A tryptophan near the end of the chain marks one edge of the site on this target, a tail terminator protein from an unclassified Caudoviricetes phage. Its partner is a helical minibinder of 89 residues. Every structure and outcome described here is computed rather than measured.

Target sequence: MGMYTEFFFRAELKEDAPTEIVNFLNQWFNGEHVQLQIPDHEFFTKDRWEALLAGGSAYFPGVPRSSFQKEYRTWEIGIHSNLKNYGQEIDYFLDWIEPYVRGYKGKFLGYSLYEESEQPHLYWKRT

Starting binder: MRRRLSREEWELAVEALEIQDRYYSGKLSARERRRILRELARLASKLVSRNPRFFARLIRRSPPGVSAQDAMAIVLAYARQLYRRSRRR

The predicted pose of the binder on its target:
């Protein structure tokens, strides 16, 4: 039962993303205690939701590459993690974050690579 | 598996992934990020020129507006899966 899924995600937040979302992402990604209001979404009901940022790639040297930073006037999210995705955490994360992501329908958001899969799963912005 | 990357293509793919991850690492100036995007575009062009049929099929399956950087990331995802599968045999 130790099959891992690599997750690669990158996106910019819309300029009008709610302040509470930006504050939560900043606290979560930067290793500080998430003290206050965890967003009201099914993603955060998953026991291992925090593991979305866990680990590094087996095929890419170095440490995990998760970042949340402001570039000019926009916040950018970067994730390259390796997790056990048994609670469909990746899909729930994408359902949660997509309304706040900048871009047109069809923008490439990232991919996942389940250890047993023949092909990667590709994620496209749906709205 | 049915299609394998050459050693050179694999090395380019690993280089591109490492550079792309630096783009999102959170410690780069705007000038450095632009420089990285130019380098990713150069690497993507090399991969496309060495495998034009593969990339043409991949782009046709993608929604309109797939950037060279995105195409590179998609190719690298397939390369990683091929590598993982080859190690299990």
């Amino acid at each position: 039962m130790g099959m891992y899924t690599e997750f690669f995600f990158r996106a910019e937040l819309k300029e009008d993303a709610p302040t509470e979302i930006v504050n939560f992402l900043n606290q979560w990604f930067n290793g500080e205690h998430v003290q206050l209001q965890i967003p009201d979404h099914e993603f955060f009901t998953k026991d291992r939701w925090e593991a979305l940022l866990a680990g590094g790639s087996a095929y890419f040297p170095g440490v995990p590459r998760s970042s949340f930073q402001k570039e000019y006037r926009t916040w950018e999210i970067g994730i390259h993690s390796n997790l056990k995705n048994y609670g469909q955490e990746i899909d729930y994360f994408l359902d949660w974050i997509e309304p706040y992501v900048r871009g047109y329908k069809g923008k490439f958001l990232g991919y996942s690579l389940y250890e047993e899969s023949e092909q990667p799963h590709l994620y496209w912005k749906r709205t | 598996m049915r299609r394998r990357l050459s050693r050179e293509e694999w090395e380019l793919a690993v280089e591109a992934l490492e550079i792309q991850d630096r783009y999102y690492s959170g410690k780069l100036s705007a000038r450095e990020r632009r420089r990285i995007l130019r380098e990713l575009a150069r690497l993507a062009s090399k991969l496309v020129s060495r495998n034009p049929r593969f990339f043409a099929r991949l782009i046709r399956r993608s929604p309109p507006g797939v950037s060279a950087q995105d195409a590179m990331a998609i190719v690298l995802a397939y390369a990683r899966q091929l590598y993982r599968r080859s190690r299990r045999r």

In the starting model, binder helix 4 lies across the target's Phe108, Tyr111, Leu113 and Trp124, while helix 1 meets target Arg10 and Arg65. Each variant swaps binder residues in the working design, meaning the best design so far.

## Variant 1: position 70

Q: What happens with tyrosine in place of Asp70?

A: The variant ranks lower and is set aside. Asp70, on helix 4, rests against target Phe108. With tyrosine the binder cannot be placed reliably, so crowding by the larger ring is only a possible explanation.

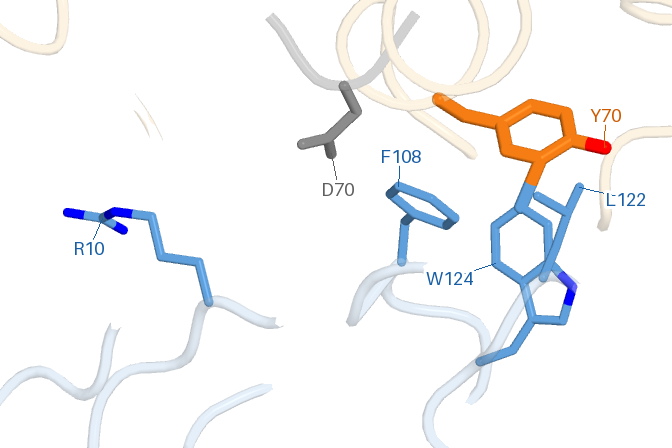
Tyrosine in place of Asp70 near target Phe108 and Trp124, with the old side chain gray, the new one orange and target residues blue. The close-ups each come from a single predicted structure, whose polar contacts are dashed; the discussion ignores those that don't recur across predictions.

## Variant 2: positions 78 and 80

Q: How does the binder fare with phenylalanine in place of Tyr78 and proline in place of Arg80?

A: This is a predicted loss. On helix 4, Tyr78 lies against target Gln119 and Pro120, and Arg80 against target Leu113. The variant yields no dependable model of the complex. Proline disrupts helices and is the natural suspect, though neither swap is tested alone.

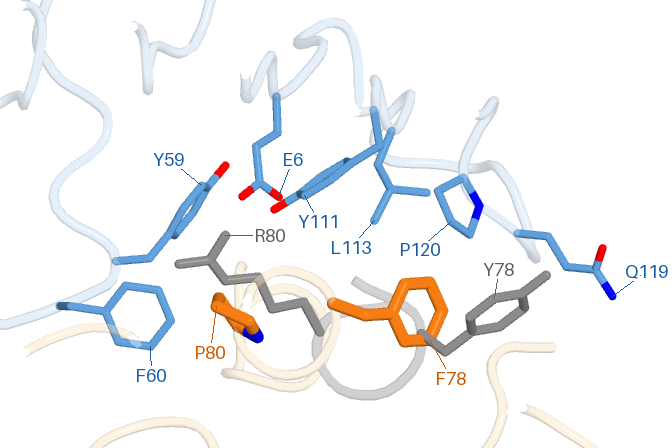
Phenylalanine at 78 and proline at 80, with target Leu113, Gln119 and Pro120.

## Variant 3: positions 18 and 27

Q: What follows from alanine in place of Glu18 and arginine in place of Lys27?

A: The pair is expected to enhance affinity and enters the working design. In the loop after helix 1, Lys27 only grazes target Gln69, whereas arginine settles against it. Position 18, on helix 1, has no lasting target contact either way, but may still contribute.

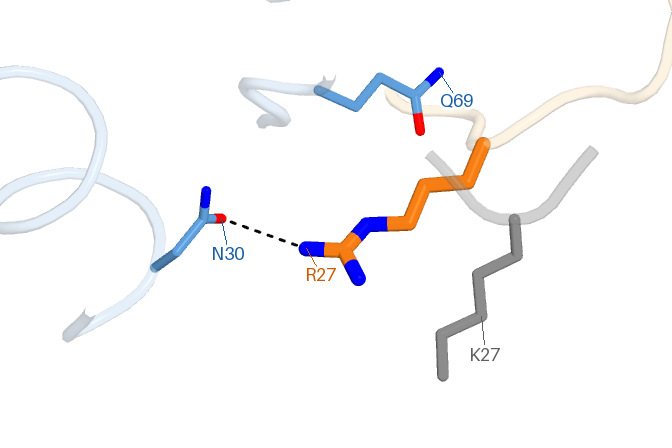
Arginine in place of Lys27, with target Asn30 and Gln69.

## Variant 4: position 27

Q: What is the effect of methionine in place of Arg27?

A: The ranking is essentially unchanged, and arginine stays. Methionine also leans on target Gln69, suggesting that a long, flexible side chain can serve here without a positive charge.

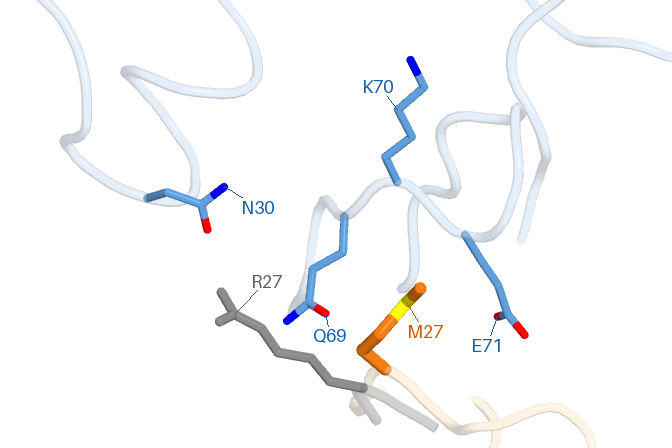
Methionine in place of Arg27, with target Gln69 and its neighbours.

## Variant 5: positions 27 and 70

Q: How do tyrosine in place of Arg27 and asparagine in place of Asp70 compare?

A: They rank far worse. Arg27 meets target Gln69 and Asp70 meets target Phe108, but the variant's position is too uncertain to show new contacts. Both losing replacements of Asp70 remove its charge, which may matter, although Tyr27 could be responsible here.

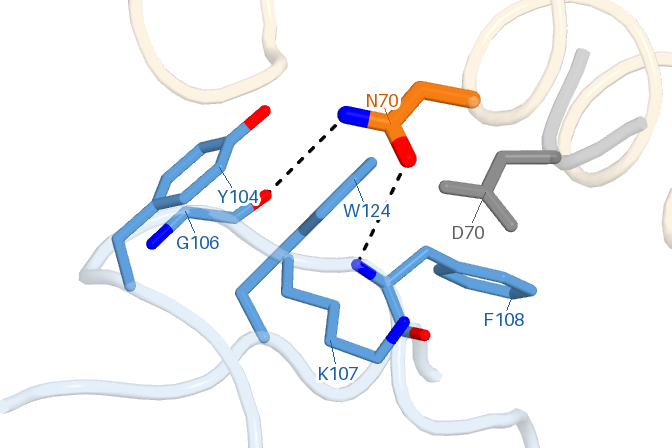
Asparagine in place of Asp70, with target Tyr104, Phe108 and Trp124.

## Variant 6: positions 87 and 88

Q: What comes of tyrosine in place of both Arg87 and Arg88?

A: Predicted affinity holds about level, so the working design stands. At this end of helix 4, position 87 gives up its contact with target Tyr59, while position 88 trades a salt bridge to target Glu116 for packing against Tyr59. The changes may offset each other.

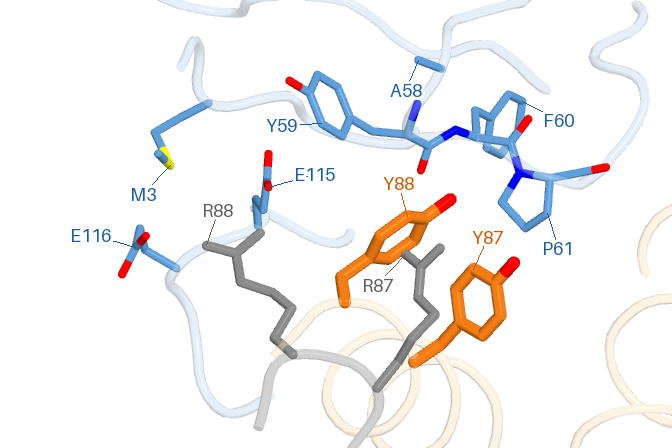
Tyrosines at 87 and 88, with target Tyr59, Glu115 and Glu116.

## Variant 7: positions 24 and 88

Q: Where do leucine in place of Tyr24 and alanine in place of Arg88 leave the design?

A: They are expected to reduce affinity. Tyr24, on helix 1, covers target Phe8, Phe9 and Arg10; leucine keeps Phe8 but otherwise turns to target Arg65 and Gly78. Ala88 forfeits the salt bridge to target Glu116. That bridge was expendable in variant 6, so losing the ring at 24 seems the likelier cause.

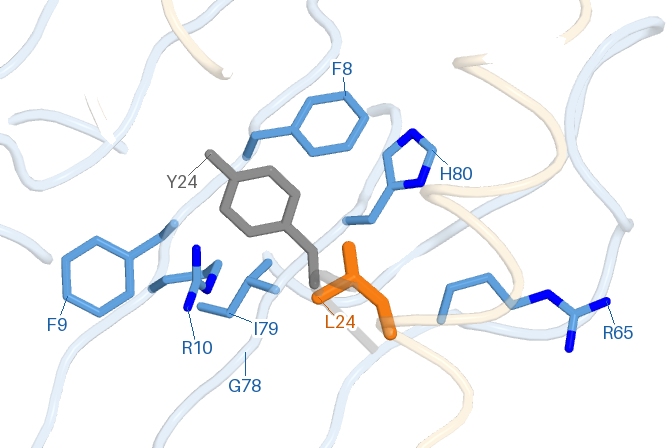
Leucine in place of Tyr24, with target Phe8, Phe9, Arg10, Arg65 and Gly78.

## Variant 8: positions 14, 17 and 19

Q: How does helix 1 respond to isoleucine in place of Val14, phenylalanine in place of Leu17 and alanine in place of Ile19?

A: The result is a predicted gain, and all three are kept. Phe17 meets target Phe60 as leucine did, now ring against ring, and binder Gln20 gains contact with target Tyr111. Positions 14 and 19 have no persistent target contacts before or after. Aromatic packing is a plausible reason, but the swaps are not separated.

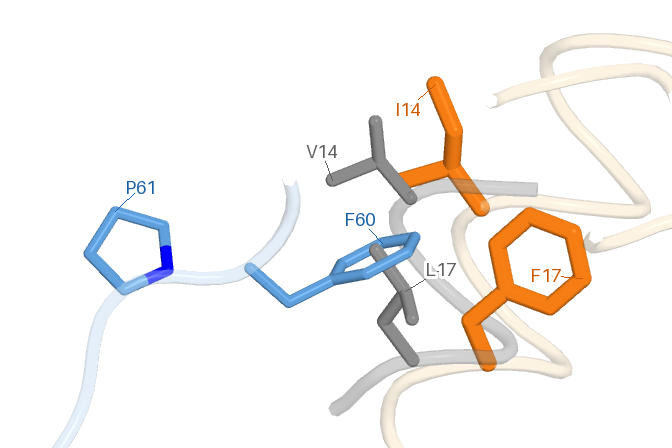
Phenylalanine at 17 and isoleucine at 14, with target Phe60 and Pro61.

## Variant 9: position 81

Q: What does alanine in place of Gln81 do?

A: It ranks higher and is carried forward. Gln81, on helix 4, touches target Leu113, Gln119 and Pro120 and hydrogen bonds to the backbone of target Tyr114 and Ser117. Alanine retains only the Leu113 and Gln119 contacts, and binder Arg85 loses its bond to the Ser117 backbone. These losses do not explain the gain; alanine's small size and preference for helices might.

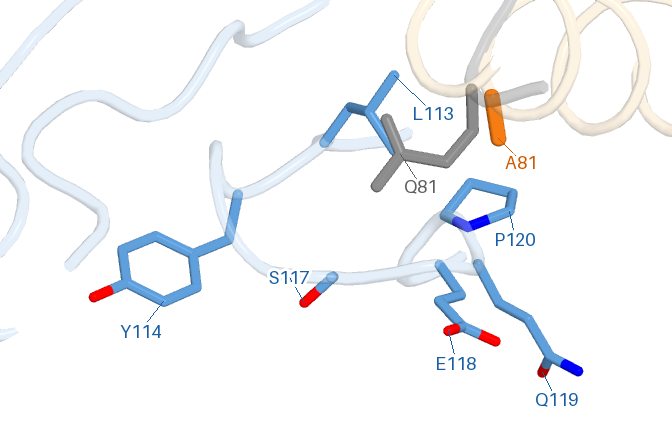
Alanine in place of Gln81, with target Leu113, Tyr114, Ser117 and Gln119.

## Variant 10: positions 26 and 67

Q: What results from aspartate in place of Gly26 and alanine in place of Ser67?

A: The variant ranks worse. Gly26, in the loop after helix 1, uses its backbone to hydrogen bond with target Arg10 and Ser67, which aspartate merely brushes. Binder position 67, also in a loop, skims target Tyr104 either way. Binder Arg88 gains contact with target Glu115, but the lost bonds suggest a backbone shape that suits glycine.

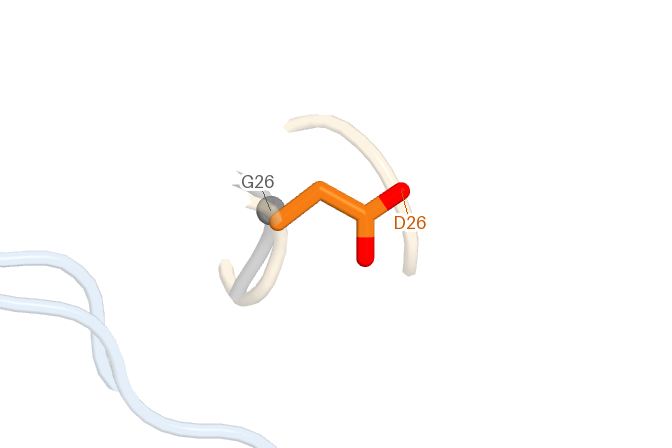
Aspartate in place of Gly26, with no target residue close enough to be drawn.

## Variant 11: positions 61 and 80

Q: What happens with tyrosine in place of Arg61 and aspartate in place of Arg80?

A: A large loss is predicted. Arg61, on helix 3, has no regular target contact, while Arg80 forms a salt bridge with target Glu6 and lies against target Phe8, Phe60 and Tyr111. No trustworthy arrangement emerges for the variant. A short acidic side chain would probably miss those rings and repel Glu6.

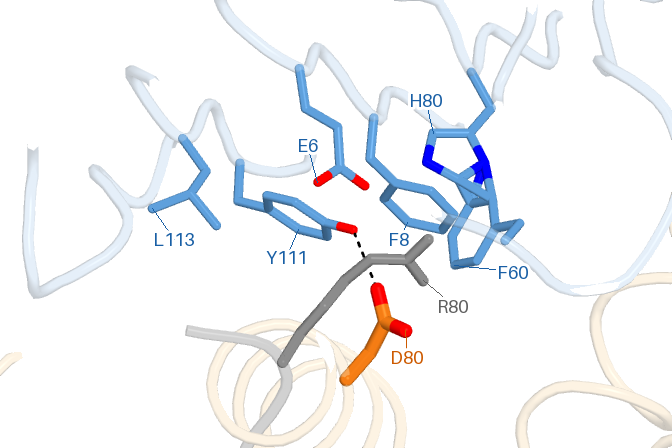
Aspartate in place of Arg80, with target Glu6, Phe8, Phe60 and Tyr111.

## Variant 12: positions 27 and 30

Q: How do glutamate in place of Arg27 and isoleucine in place of Ala30 fare?

A: They rank about the same and are not adopted. Like arginine in this comparison, Glu27 only lightly touches target Ser67 and Gln69. On helix 2, Ile30 preserves alanine's backbone hydrogen bond to target Glu71 and its packing against target Glu71 and Tyr72. Neither position seems demanding.

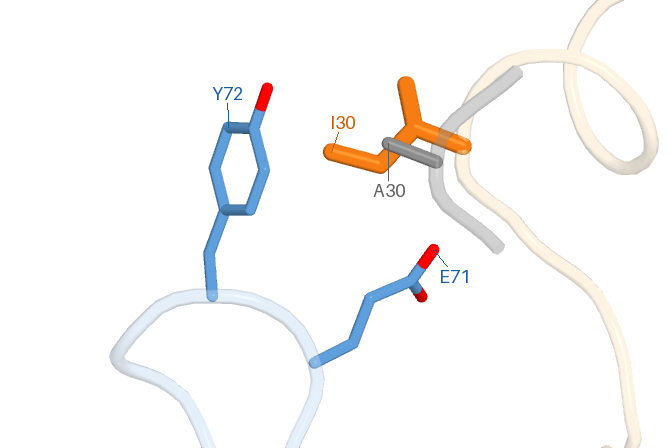
Isoleucine in place of Ala30, with target Glu71 and Tyr72.

## Variant 13: position 33

Q: What is the effect of asparagine in place of Arg33?

A: No clear change is predicted, and arginine remains. Arg33, on helix 2, pairs with target Glu76 but sits near the like charge of target Arg10. Asparagine hardly reaches either, so the lost attraction and relieved repulsion may cancel.

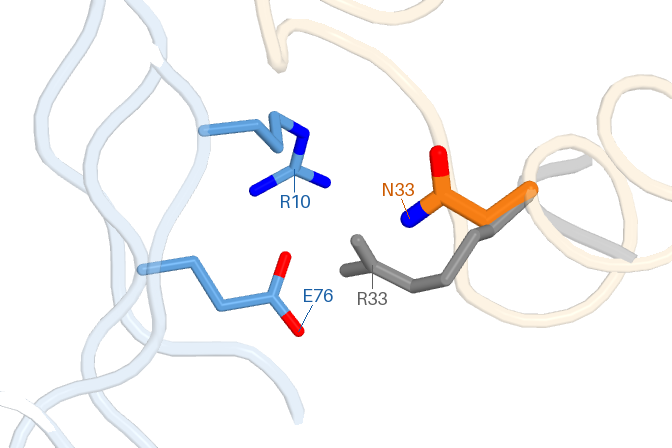
Asparagine in place of Arg33, with target Arg10 and Glu76.

## Variant 14: positions 77 and 84

Q: What follows from methionine in place of Ala77 and leucine in place of Arg84?

A: They are expected to reduce affinity sharply. On helix 4, Ala77 fits against target Tyr111 and Pro120, while Arg84 hydrogen bonds to the target backbone at Leu113, Tyr114, Glu115 and Ser117. The variant cannot be positioned with confidence. Methionine may be too bulky, and leucine's side chain cannot make those bonds.

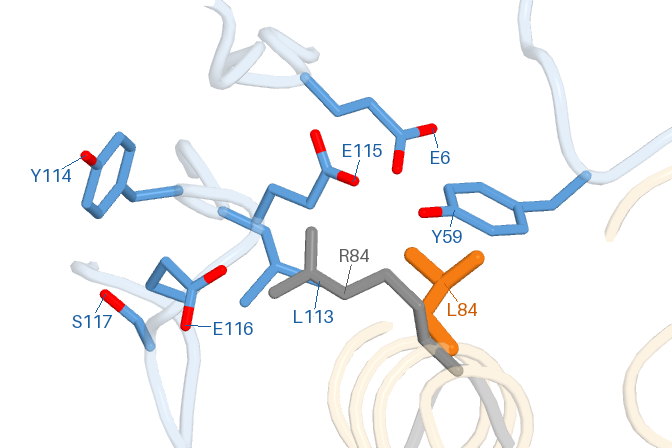
Leucine in place of Arg84, with target Glu6, Leu113, Tyr114, Glu115 and Ser117.

## Variant 15: positions 23 and 78

Q: How does the design respond to aspartate in place of Tyr23 and phenylalanine in place of Tyr78?

A: It ranks far lower. Tyr23, on helix 1, lies against target Arg10 and bonds to it through its backbone; aspartate loses both interactions. The binder shifts, and its Gln20 and Tyr24 lose target Tyr111 and Phe8 respectively. Phe78 keeps tyrosine's contacts with target Gln119, Pro120 and Leu122, which points toward position 23.

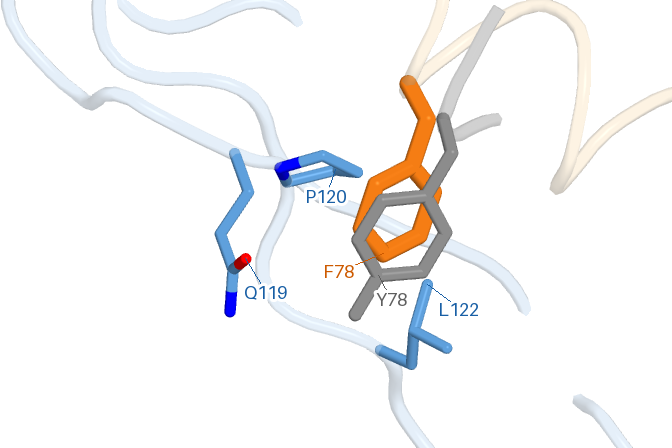
Phenylalanine in place of Tyr78, with target Gln119, Pro120 and Leu122.

## Variant 16: positions 23 and 84

Q: What about aspartate in place of Tyr23 with tyrosine in place of Arg84?

A: This is another large predicted loss. Asp23 leaves target Arg10 and just brushes target Val63, and the binder again shifts. Tyr84 rests on target Tyr59, Phe60 and Leu113 but lacks arginine's bonds to the target backbone. Either swap could be costly.

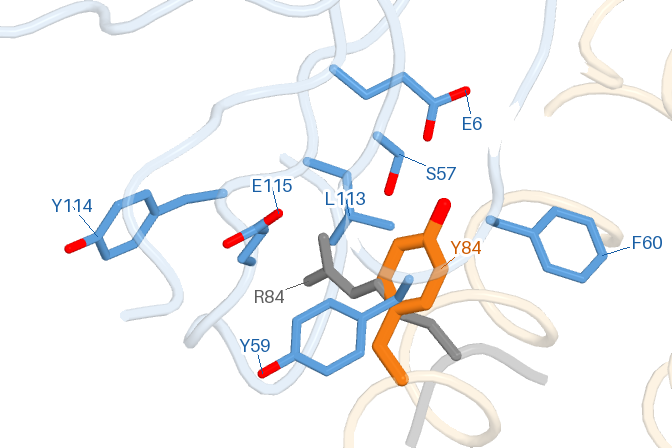
Tyrosine in place of Arg84, with target Tyr59, Phe60 and Leu113.

## Variant 17: positions 58 and 73

Q: What comes of lysine in place of Leu58 and tyrosine in place of Ala73?

A: The pair ranks better and joins the working design. On helix 4, Tyr73 keeps alanine's contact with target Phe108 and also reaches target Arg10. On helix 3, Lys58 grazes target Gln119, where leucine made no lasting contact. Binder Tyr23 trades its bond with Arg10 for one with target Glu76, and binder Gln20 loses target Tyr111. The added ring may help by covering more surface.

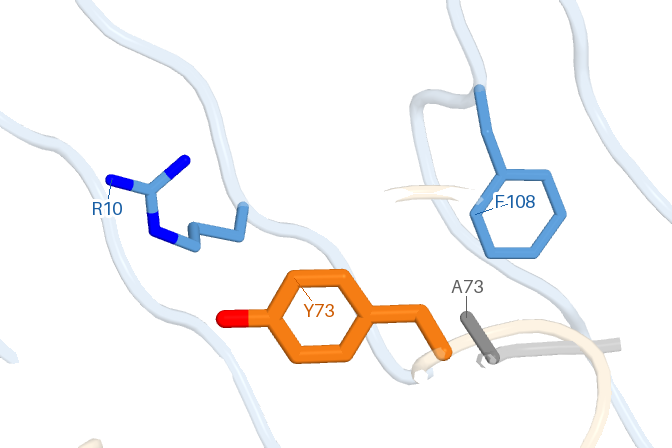
Tyrosine in place of Ala73, with target Arg10 and Phe108.

## Variant 18: positions 74 and 80

Q: What happens with valine in place of Ile74 and tyrosine in place of Arg80?

A: A gain is predicted, and both are kept. On helix 4, Val74 retains target Phe108 and Trp124 and adds target Leu122. Tyr80 exchanges the salt bridge to target Glu6 for a hydrogen bond, keeps target Phe8 and Tyr111, and adds target Leu113. Binder Gln20 regains its bond to Tyr111. Tyrosine plausibly suits this aromatic patch with an acidic edge, though valine may share the credit.

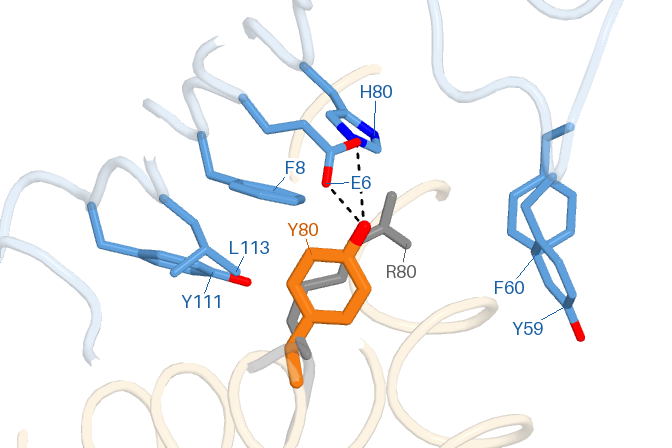
Tyrosine in place of Arg80, with target Glu6, Phe8, Tyr111 and Leu113.

## The final design

Variant 18 is the best overall, ranking far higher than the start, with a confidently predicted interface. It carries Ile14, Phe17, Ala18, Ala19, Arg27, Lys58, Tyr73, Val74, Tyr80 and Ala81.

Final binder: MRRRLSREEWELAIEAFAAQDRYYSGRLSARERRRILRELARLASKLVSRNPRFFARKIRRSPPGVSAQDAMYVVLAYAYALYRRSRRR

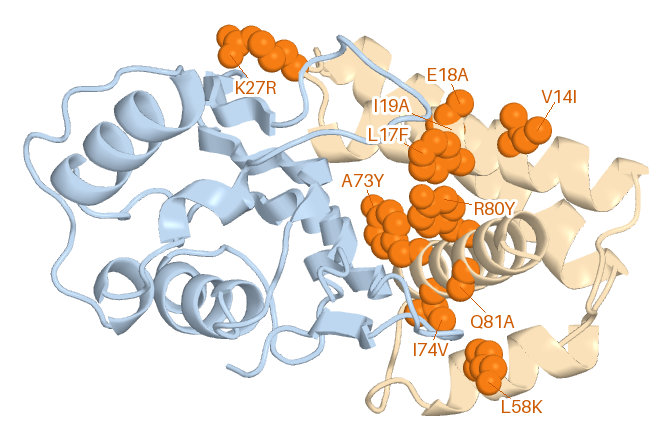
The final complex, with the target pale blue, the binder pale orange and side chains that differ from the start as orange spheres.

## What this target wants

The predictions favor a binder whose helix 4 covers the target's hydrophobic strands: Tyr73 on target Phe108, Val74 on target Leu122 and Trp124, and Tyr80 among target Glu6, Phe8 and Tyr111. They favor small side chains at binder positions 77 and 81, aspartate at 70, and arginine at 84 to bond with the target backbone.

Along binder helix 1 and the following loop, they favor Phe17 against target Phe60, Tyr23 and Tyr24 around target Arg10, and glycine at 26. Binder positions 30, 33, 87 and 88 appear tolerant, and 27 needs no positive charge.

The predictions argue against tyrosine at binder position 70 and, less firmly, against aspartate at 23, 26 or 80, proline at 80, bulk at 77, and replacing Tyr24 or Arg84. Most of these preferences come from combined swaps, so they remain inferences.